A tryptophan, set on a helix among tyrosines and arginines, is the most distinctive residue of the binding site on this target, a NIPSNAP family protein from Chloroflexota.

The target sequence is: MGGCGAARVTVRLDSAPPVWLYAPHRRQTKPDILGARPVIYDMRTYDIAVGQVPKYLEAVDKVGLKVREDHGIKLAGWYYTDIGTLNRVVHIWAYEDYAHYEKARAAFRSDPRWVNEYQPMTRGLILKQSTQMMNAAPFSPQP

The starting design, a 90-residue minibinder, is: QSLEDLEQELSQGSQFPDDDADVDEDTTDAKNKEGKKRFRMLIYLKMVQEALQRMQAEGDEGASLEDAIEKVLEEFPDNKELQEALRALQ

Here is the predicted structure of the unmutated complex.
């Protein structure tokens, strides 16, 4: 009876739903020797101080990106607004699973390059931030 | 309380502030602190769900939520926030 595509999905699941329930049946299409495929994404949305997006990009380019990559965190995409809410950046990072997310984040946040170089470069630039943990649709490009 | 019910309760509300960037935004707002705690608890619950699924896939079909919680506690012994949050569920 939902009238439109707003049908409620409330309790048609028998228990805590496994993560695969909200995506097509997943199976690896490549051998495991090609490496693990990211299965979760951290989409980060920051409001940057007015006019400071270029300075923030410099910090990411010179330090932040490599620190994350060295800790096994893959960039899926990095964007900033041209029209709409200005001085907003959106960047998306891929992890193998939530255990990897927790371990990798603890590791890069304590990395001396992050603590001693990146954080001082970015201090005061980020005014608001939020995150959303996401699954990829089957047709999404993989990083 | 089932894992599904807890996840649904914690997911109510629209925004999860992120605590990993060490932003200088000073917020003493109780809503922001509560949102960070809910976000971190949701992460920990996902880790427990992953552990349970791994145990069951490896042939321990009788593995319980408590078994999975213990597994995560063992895997992250130095994460004080995780230790406190998950032990409160036991």
């Amino acid at each position: 009876m939902g009238g439109c595509g707003a049908a409620r999905v409330t309790v048609r699941l028998d228990s805590a739903p496994p993560v695969w329930l909200y995506a097509p049946h997943r199976r690896q299409t490549k051998p495991d020797i090609l490496g693990a495929r990211p299965v979760i994404y951290d989409m980060r949305t920051y409001d940057i101080a007015v006019g400071q997006v270029p300075k923030y990009l410099e910090a990411v380019d010179k330090v932040g990106l490599k620190v994350r990559e060295d800790h096994g965190i893959k960039l899926a995409g990095w964007y900033y607004t041209d029209i709409g809410t200005l001085n907003r950046v959106v960047h998306i990072w891929a992890y193998e699973d939530y255990a990897h997310y927790e371990k990798a984040r603890a590791a890069f946040r304590s990395d001396p390059r992050w603590v001693n170089e990146y954080q001082p470069m970015t201090r005061g630039l980020i005014l608001k931030q939020s995150t959303q943990m996401m699954n990829a649709a089957p047709f999404s490009p993989q990083p | 309380q089932s894992l599904e019910d807890l996840e649904q309760e914690l997911s109510q509300g629209s925004q999860f502030p992120d605590d990993d960037a060490d932003v200088d935004e000073d917020t003493t707002d109780a809503k922001n602190k509560e949102g960070k705690k809910r976000f971190r608890m949701l992460i920990y619950l996902k880790m427990v769900q992953e552990a349970l699924q791994r145990m069951q896939a490896e042939g321990d079909e009788g593995a319980s939520l408590e078994d999975a919680i213990e597994k995560v506690l063992e895997e992250f012994p130095d994460n004080k926030e995780l230790q406190e949050a998950l032990r409160a569920l036991q």

Every structure and outcome here is computed, with a prediction rather than an experiment deciding each comparison. Mutations are always in the binder, and each variant is built on and compared with the template, the best design so far.

## Variant 1

Should D19W + I43M + K46V be adopted, the target is predicted to be held far more weakly. Binder M43 and V46 still lie against target Y98, but W19 loses the aspartate's backbone hydrogen bond to target R109. The binder shifts, and its D18 loses a salt bridge to target R105. Either the loop or the helix mutations could be responsible.

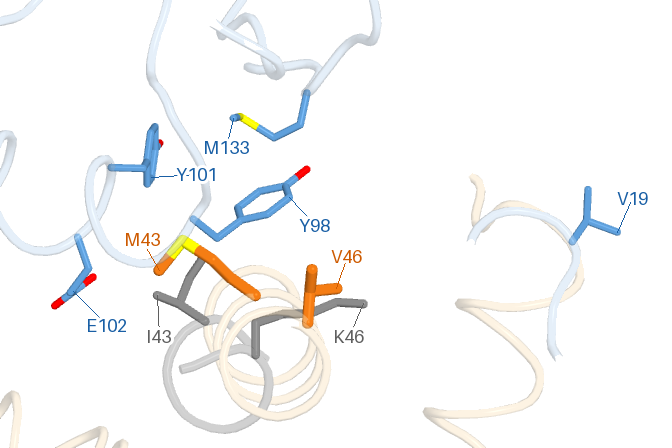
I43M and K46V beside target Y98 and Y101, with old side chains gray, new ones orange and target residues blue. Only one of the repeated predictions is pictured each time, with dashes for its possible hydrogen bonds; the text follows the consensus of the predictions, so the two can differ.

## Variant 2

The E4K + P17K + E50Y form of the binder is expected to grip the target less tightly. In helix 2, binder E50 hydrogen bonds to the backbone of target Y98 and A99. Tyrosine keeps the packing but loses both bonds, which may matter more than relieving the repulsion from target D97. The new lysines rest against target D14 and K128.

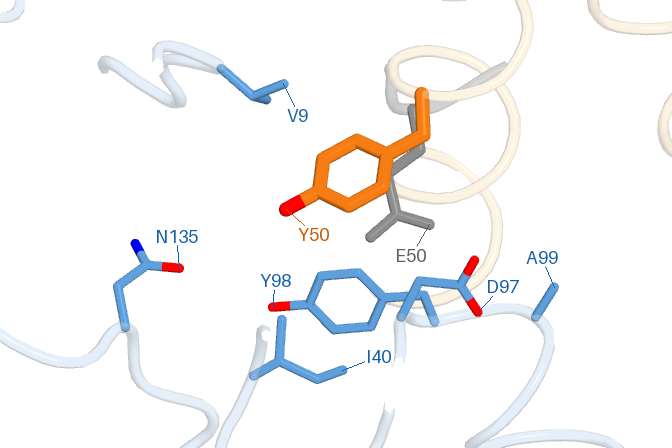
E50Y beside target D97, Y98 and A99.

## Variant 3

The binder receives F16Q + D24N + I43V + F76S, and the predicted outcome for binding is a decline. Binder V43 reaches target Y101 but no longer Y98, while S76 gives up the phenylalanine's packing against target A99, E102 and K103. Lost nonpolar contact is a plausible cause, although binder D18 also loses its salt bridges.

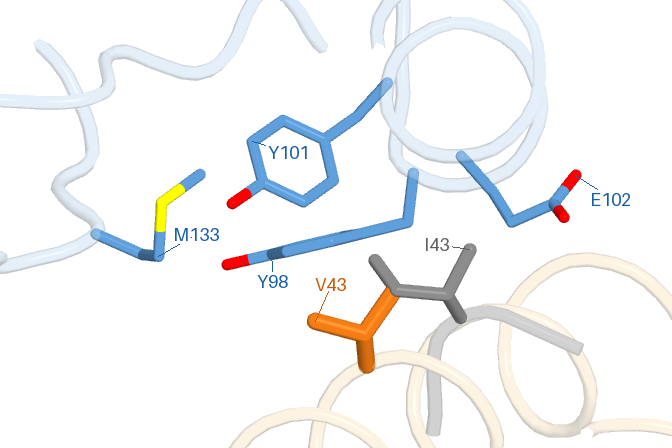
I43V beside target Y98, Y101 and M133.

## Variant 4

For D24F + F39N + I43A + Y44A, computed affinity falls sharply relative to the template. Binder F39 and I43 normally cover target T131, M133, Y98 and Y101, and their smaller replacements make no stable contact. The binder docks differently, with F24 against target Y101 and M133, which suggests that helix 2 has lost its anchor.

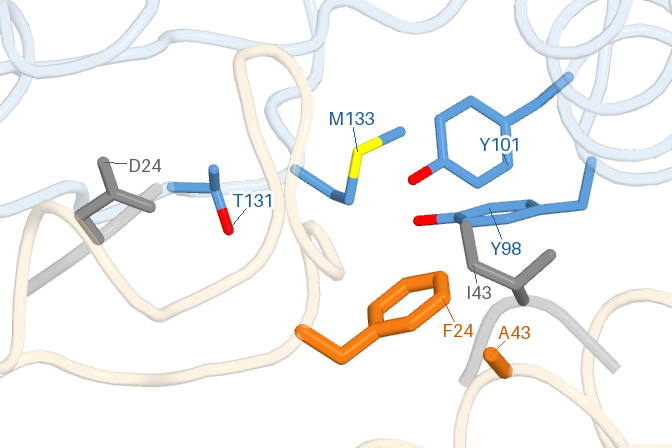
D24F and I43A near target Y98, Y101 and M133, with the old binder overlaid on the new pose.

## Variant 5

The modelled affinity conferred by F16L + D19W + D22E + E50Q roughly equals that of the template. Binder E22 trades a salt bridge with target R109 for bridges with R44 and R68, plus hydrogen bonds to surrounding tyrosines. This may offset the salt bridges that binder D18 loses. Binder Q50 keeps the hydrogen bond to the backbone of target Y98.

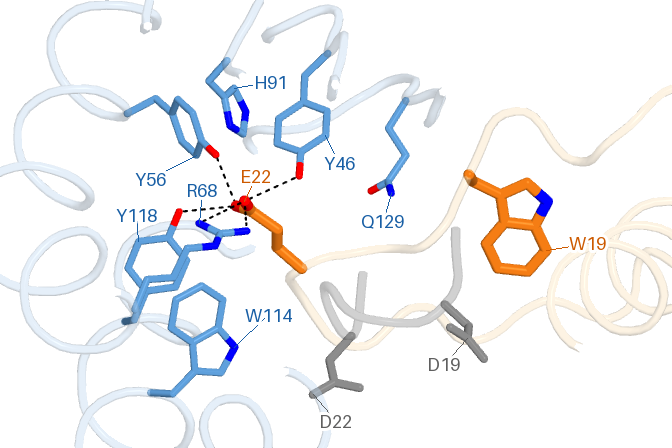
D22E and D19W near target Y46, R68 and Q129, with the old binder overlaid on the new pose.

## Variant 6

When E7M + D22N + E25G is introduced into the template, predicted binding holds steady. Neutral N22 loses the salt bridge to target R109 and only grazes target I126, so that bridge appears dispensable. Binder positions 7 and 25 make no lasting contact before or after.

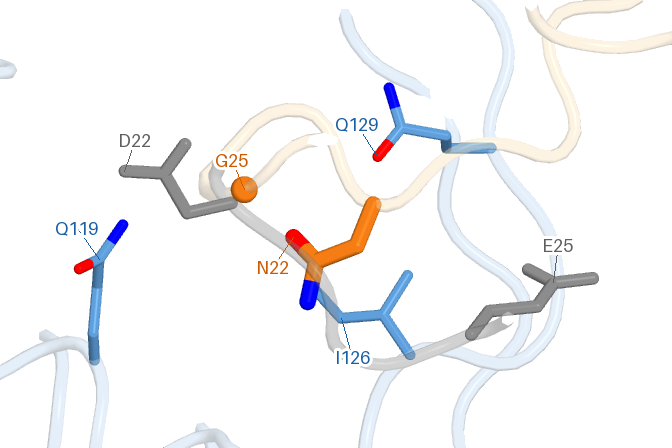
D22N and E25G near target Q119, I126 and Q129, with the old binder overlaid on the new pose.

## Variant 7

Should S11N + D22N + E25V be adopted, the target is expected to be held about as tightly. Binder N22 again gives up the salt bridge, this time settling against target Q119, and the other two positions stay out of contact. The loop seems to have several comparable arrangements.

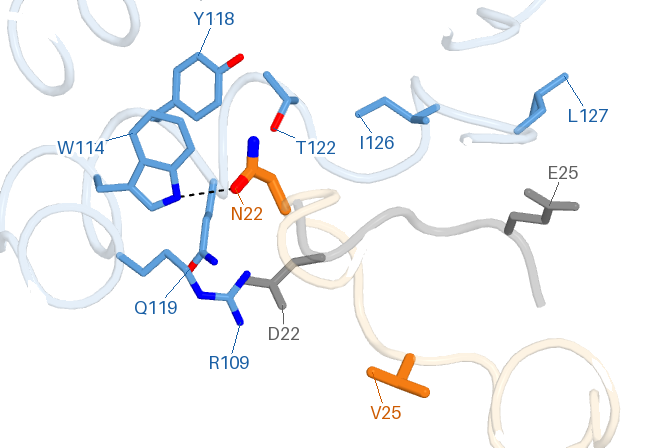
D22N and E25V near target R109, Q119 and I126.

## Variant 8

The F16D + D18N + E25V form is predicted to grip about as tightly as the template. Binder N18 loses the salt bridges to target R44 and R105, and D16 loses the backbone pairing with target T131. New hydrogen bonds, from the binder's D19 backbone to target Q129 and from its D22 to target Y46, may compensate.

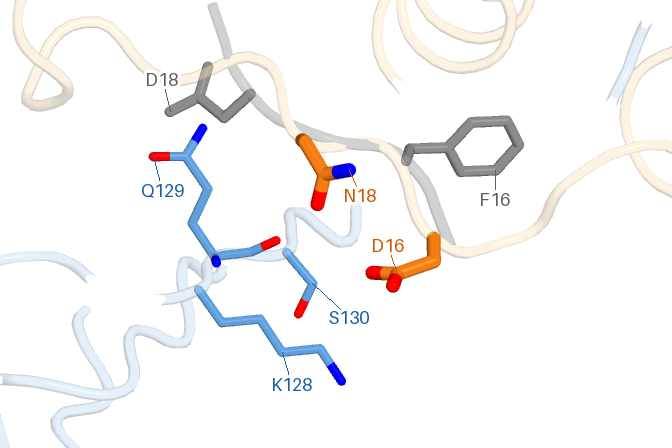
D18N and F16D near target K128, Q129 and S130, with the old binder overlaid on the new pose.

## Variant 9

The binder receives D22E + D24I + I43Q, and the computed outcome for binding is a decline. Binder Q43 gains a hydrogen bond to target E102 but leaves Y98, and a polar amide probably suits this aromatic patch less well than isoleucine. Binder E22 also swaps its salt bridge for a hydrogen bond to target Q119, while I24 makes only faint contact.

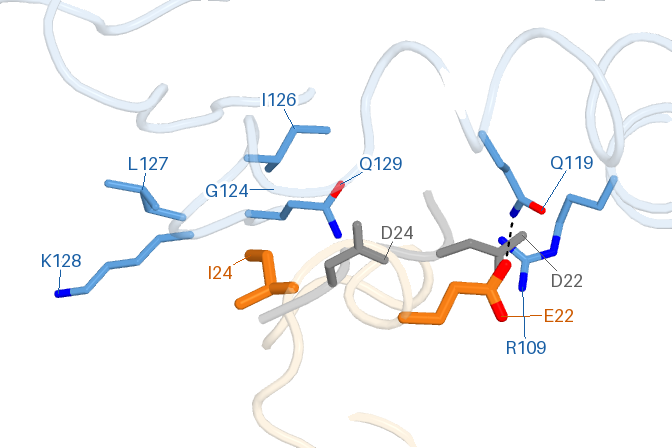
D22E and D24I near target R109, Q119 and I126.

## Variant 10

For L6I + D18N + V23G, predicted affinity stays about level. Binder N18 loses its salt bridges, but D22 takes over the one with target R105, and the G23 backbone hydrogen bonds to target R109. The loop's acids appear able to stand in for one another. Binder position 6 remains off the interface.

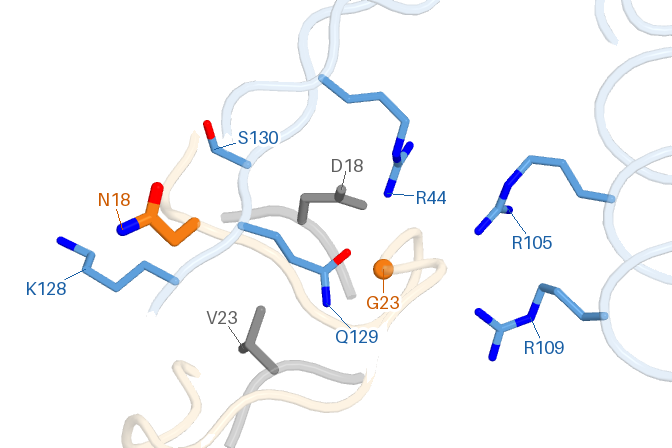
D18N and V23G near target R44, R105 and R109, with the old binder overlaid on the new pose.

## Variant 11

The expected affinity conferred by Q12A + F16V + D22N is close to that of the template. Binder V16 loses the backbone hydrogen bond to target T131, and N22 moves from target R109 to Y118 and I126. Neither original contact seems essential here, and the starting design remains the template.

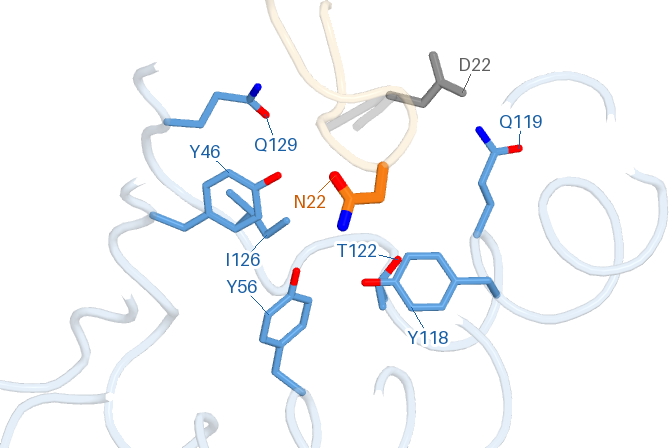
D22N near target Y118, Q119 and I126.

## Variant 12

When P17V + A21E + V23G + E25I is introduced, predicted binding improves. Where binder A21 only brushes the surface, E21 forms salt bridges with target R44 and R68 and a hydrogen bond to Y101, despite the nearby negative charge of target D42. Binder I25 adds packing against target Q129, while V17 and G23 touch lightly.

A long acidic side chain reaching the arginines is a reasonable explanation, but no variant isolates it, and other salt bridges break as the loop rearranges. All four mutations pass into the new template.

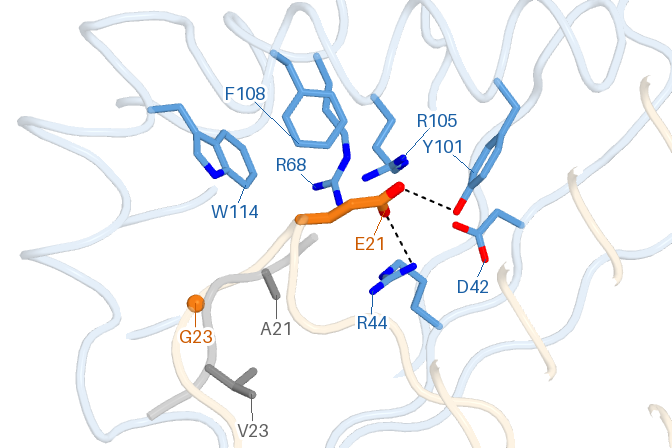
A21E and V23G near target R44, R68, Y101 and W114.

## Variant 13

Should D20E + E50I + I69L + F76W be adopted, the target is predicted to be held far more weakly. Binder E20 loses the aspartate's salt bridge to target R105, and the I50 side chain cannot hydrogen bond to the target backbone. These losses are likelier causes than W76, which keeps the phenylalanine's partners, or L69, which lies off the interface.

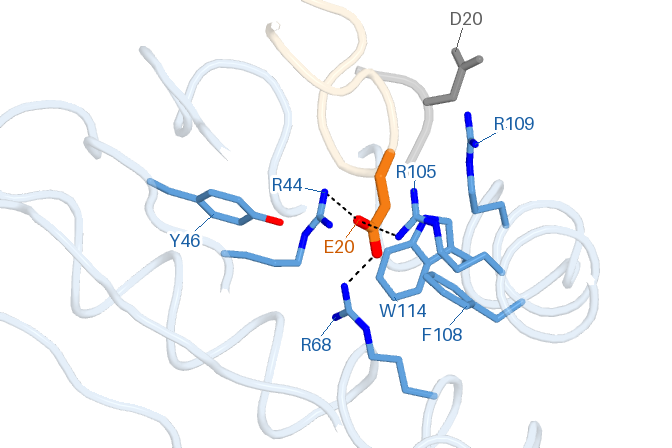
D20E near target R44, R105 and R109.

## Variant 14

The E4D + D19N + L65I + F76L form is modelled to grip less tightly. Of the phenylalanine's partners, binder L76 retains only target K103, and neighbouring binder E75 loses its salt bridge to that lysine. Leucine may be too small to span this surface. Binder N19 gains a backbone hydrogen bond to target R109, apparently without making up the difference.

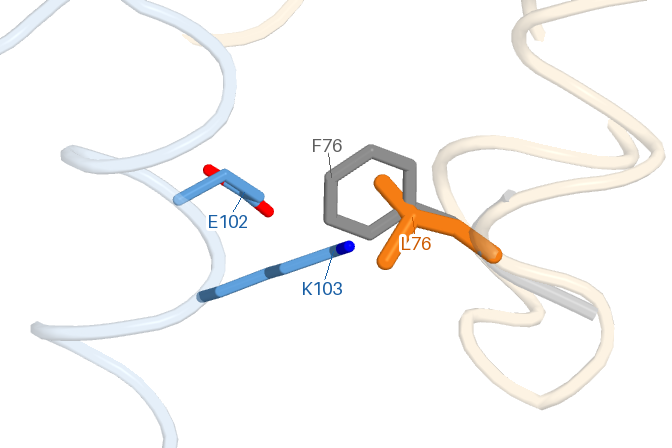
F76L beside target E102 and K103, with the old binder overlaid on the new pose.

## Variant 15

The binder receives G23A + D24F + E50I, and the predicted outcome for binding is a steep decline. Binder A23 stays peripheral and F24 still lies against target R123, but I50 again loses the hydrogen bonds to the backbone of target Y98 and A99. The recurrence implicates position 50, although the loop also rearranges.

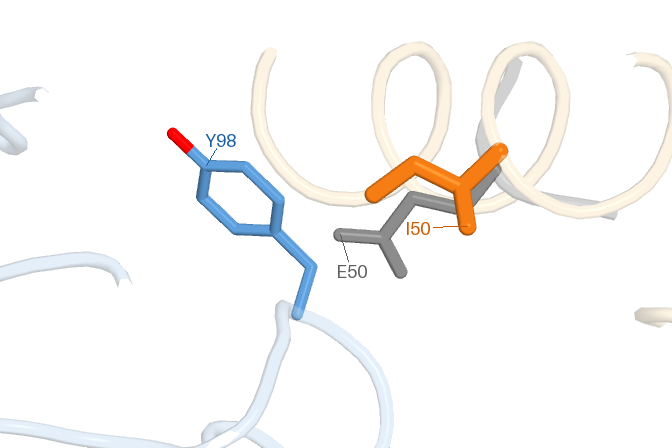
E50I beside target Y98, with the old binder overlaid on the new pose.

## Variant 16

For D22E + A30P + G35Q, computed affinity rises relative to the template. Binder D22, by now paired with target R44 and R68, gives way to a glutamate that hydrogen bonds to the backbone of target G124, L125 and I126. The extra methylene may let the carboxylate reach this loop's amide groups.

D22E finds other partners in variants 5 and 9, neither an improvement, so any benefit probably depends on context. Binder P30 and Q35 make no stable contact but could influence helix 2. All three mutations are carried forward.

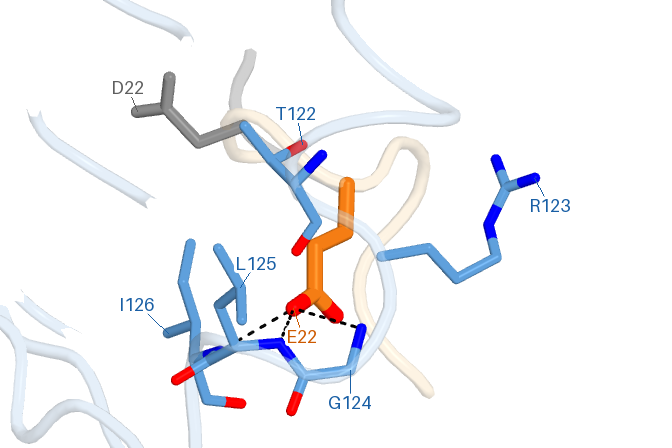
D22E beside target G124, L125 and I126, with the old binder overlaid on the new pose.

## Variant 17

The predicted affinity conferred by V17I + K46I + R54H trails far behind that of the template. Binder I46 still meets target Y98, I17 loosens from target Q129, and H54 only skims the surface. The binder loop loses backbone hydrogen bonds to target R44, R109 and Q129, but the mutated residues' own contacts do not explain so large a drop.

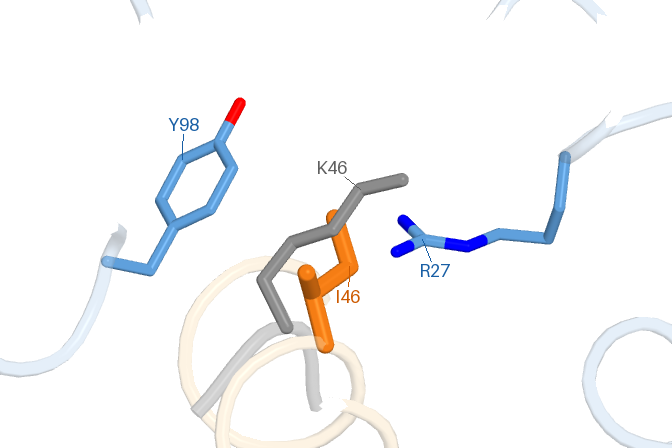
K46I near target R27 and Y98, with the old binder overlaid on the new pose.

## The resulting design

The best design is variant 16, which carries P17V + A21E + D22E + V23G + E25I + A30P + G35Q and is predicted to bind far better than the start.

Its sequence is: QSLEDLEQELSQGSQFVDDDEEGDIDTTDPKNKEQKKRFRMLIYLKMVQEALQRMQAEGDEGASLEDAIEKVLEEFPDNKELQEALRALQ

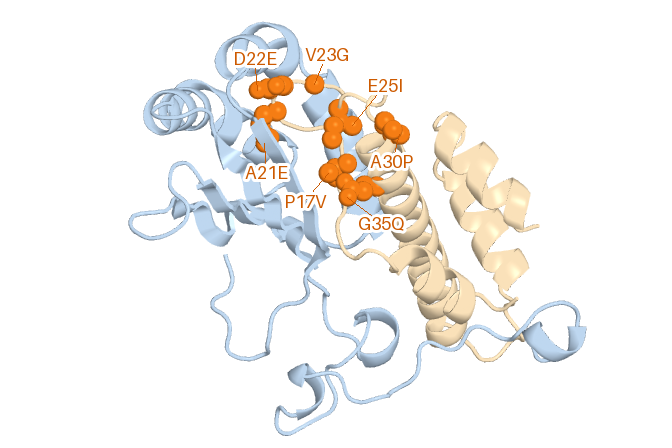
The final complex, with the target pale blue, the binder pale orange and side chains that differ from the start as orange spheres.

The predictions favor a binder with two complementary surfaces. The first is largely hydrophobic: F39, I43 and M47 cover the target around Y98, Y101 and M133, while aromatic F76 spans target A99, E102 and K103. At its edge, binder position 50 appears to need a hydrogen bond acceptor, glutamate or perhaps glutamine, for the target backbone.

The second is an acidic loop. Binder E21 finally pairs with target R68 among Y46, W114 and Y118, binder E22 holds the target backbone from G124 to I126, and binder D19 and D24 pair with target R109.

Because the mutations come in groups, individual rules remain inferences. The predictions tolerate considerable change in the starting loop, but they disfavor replacing binder I43 or F76, stripping the ring from F39, putting a β-branched residue in place of K46, or exchanging E50 for isoleucine or tyrosine.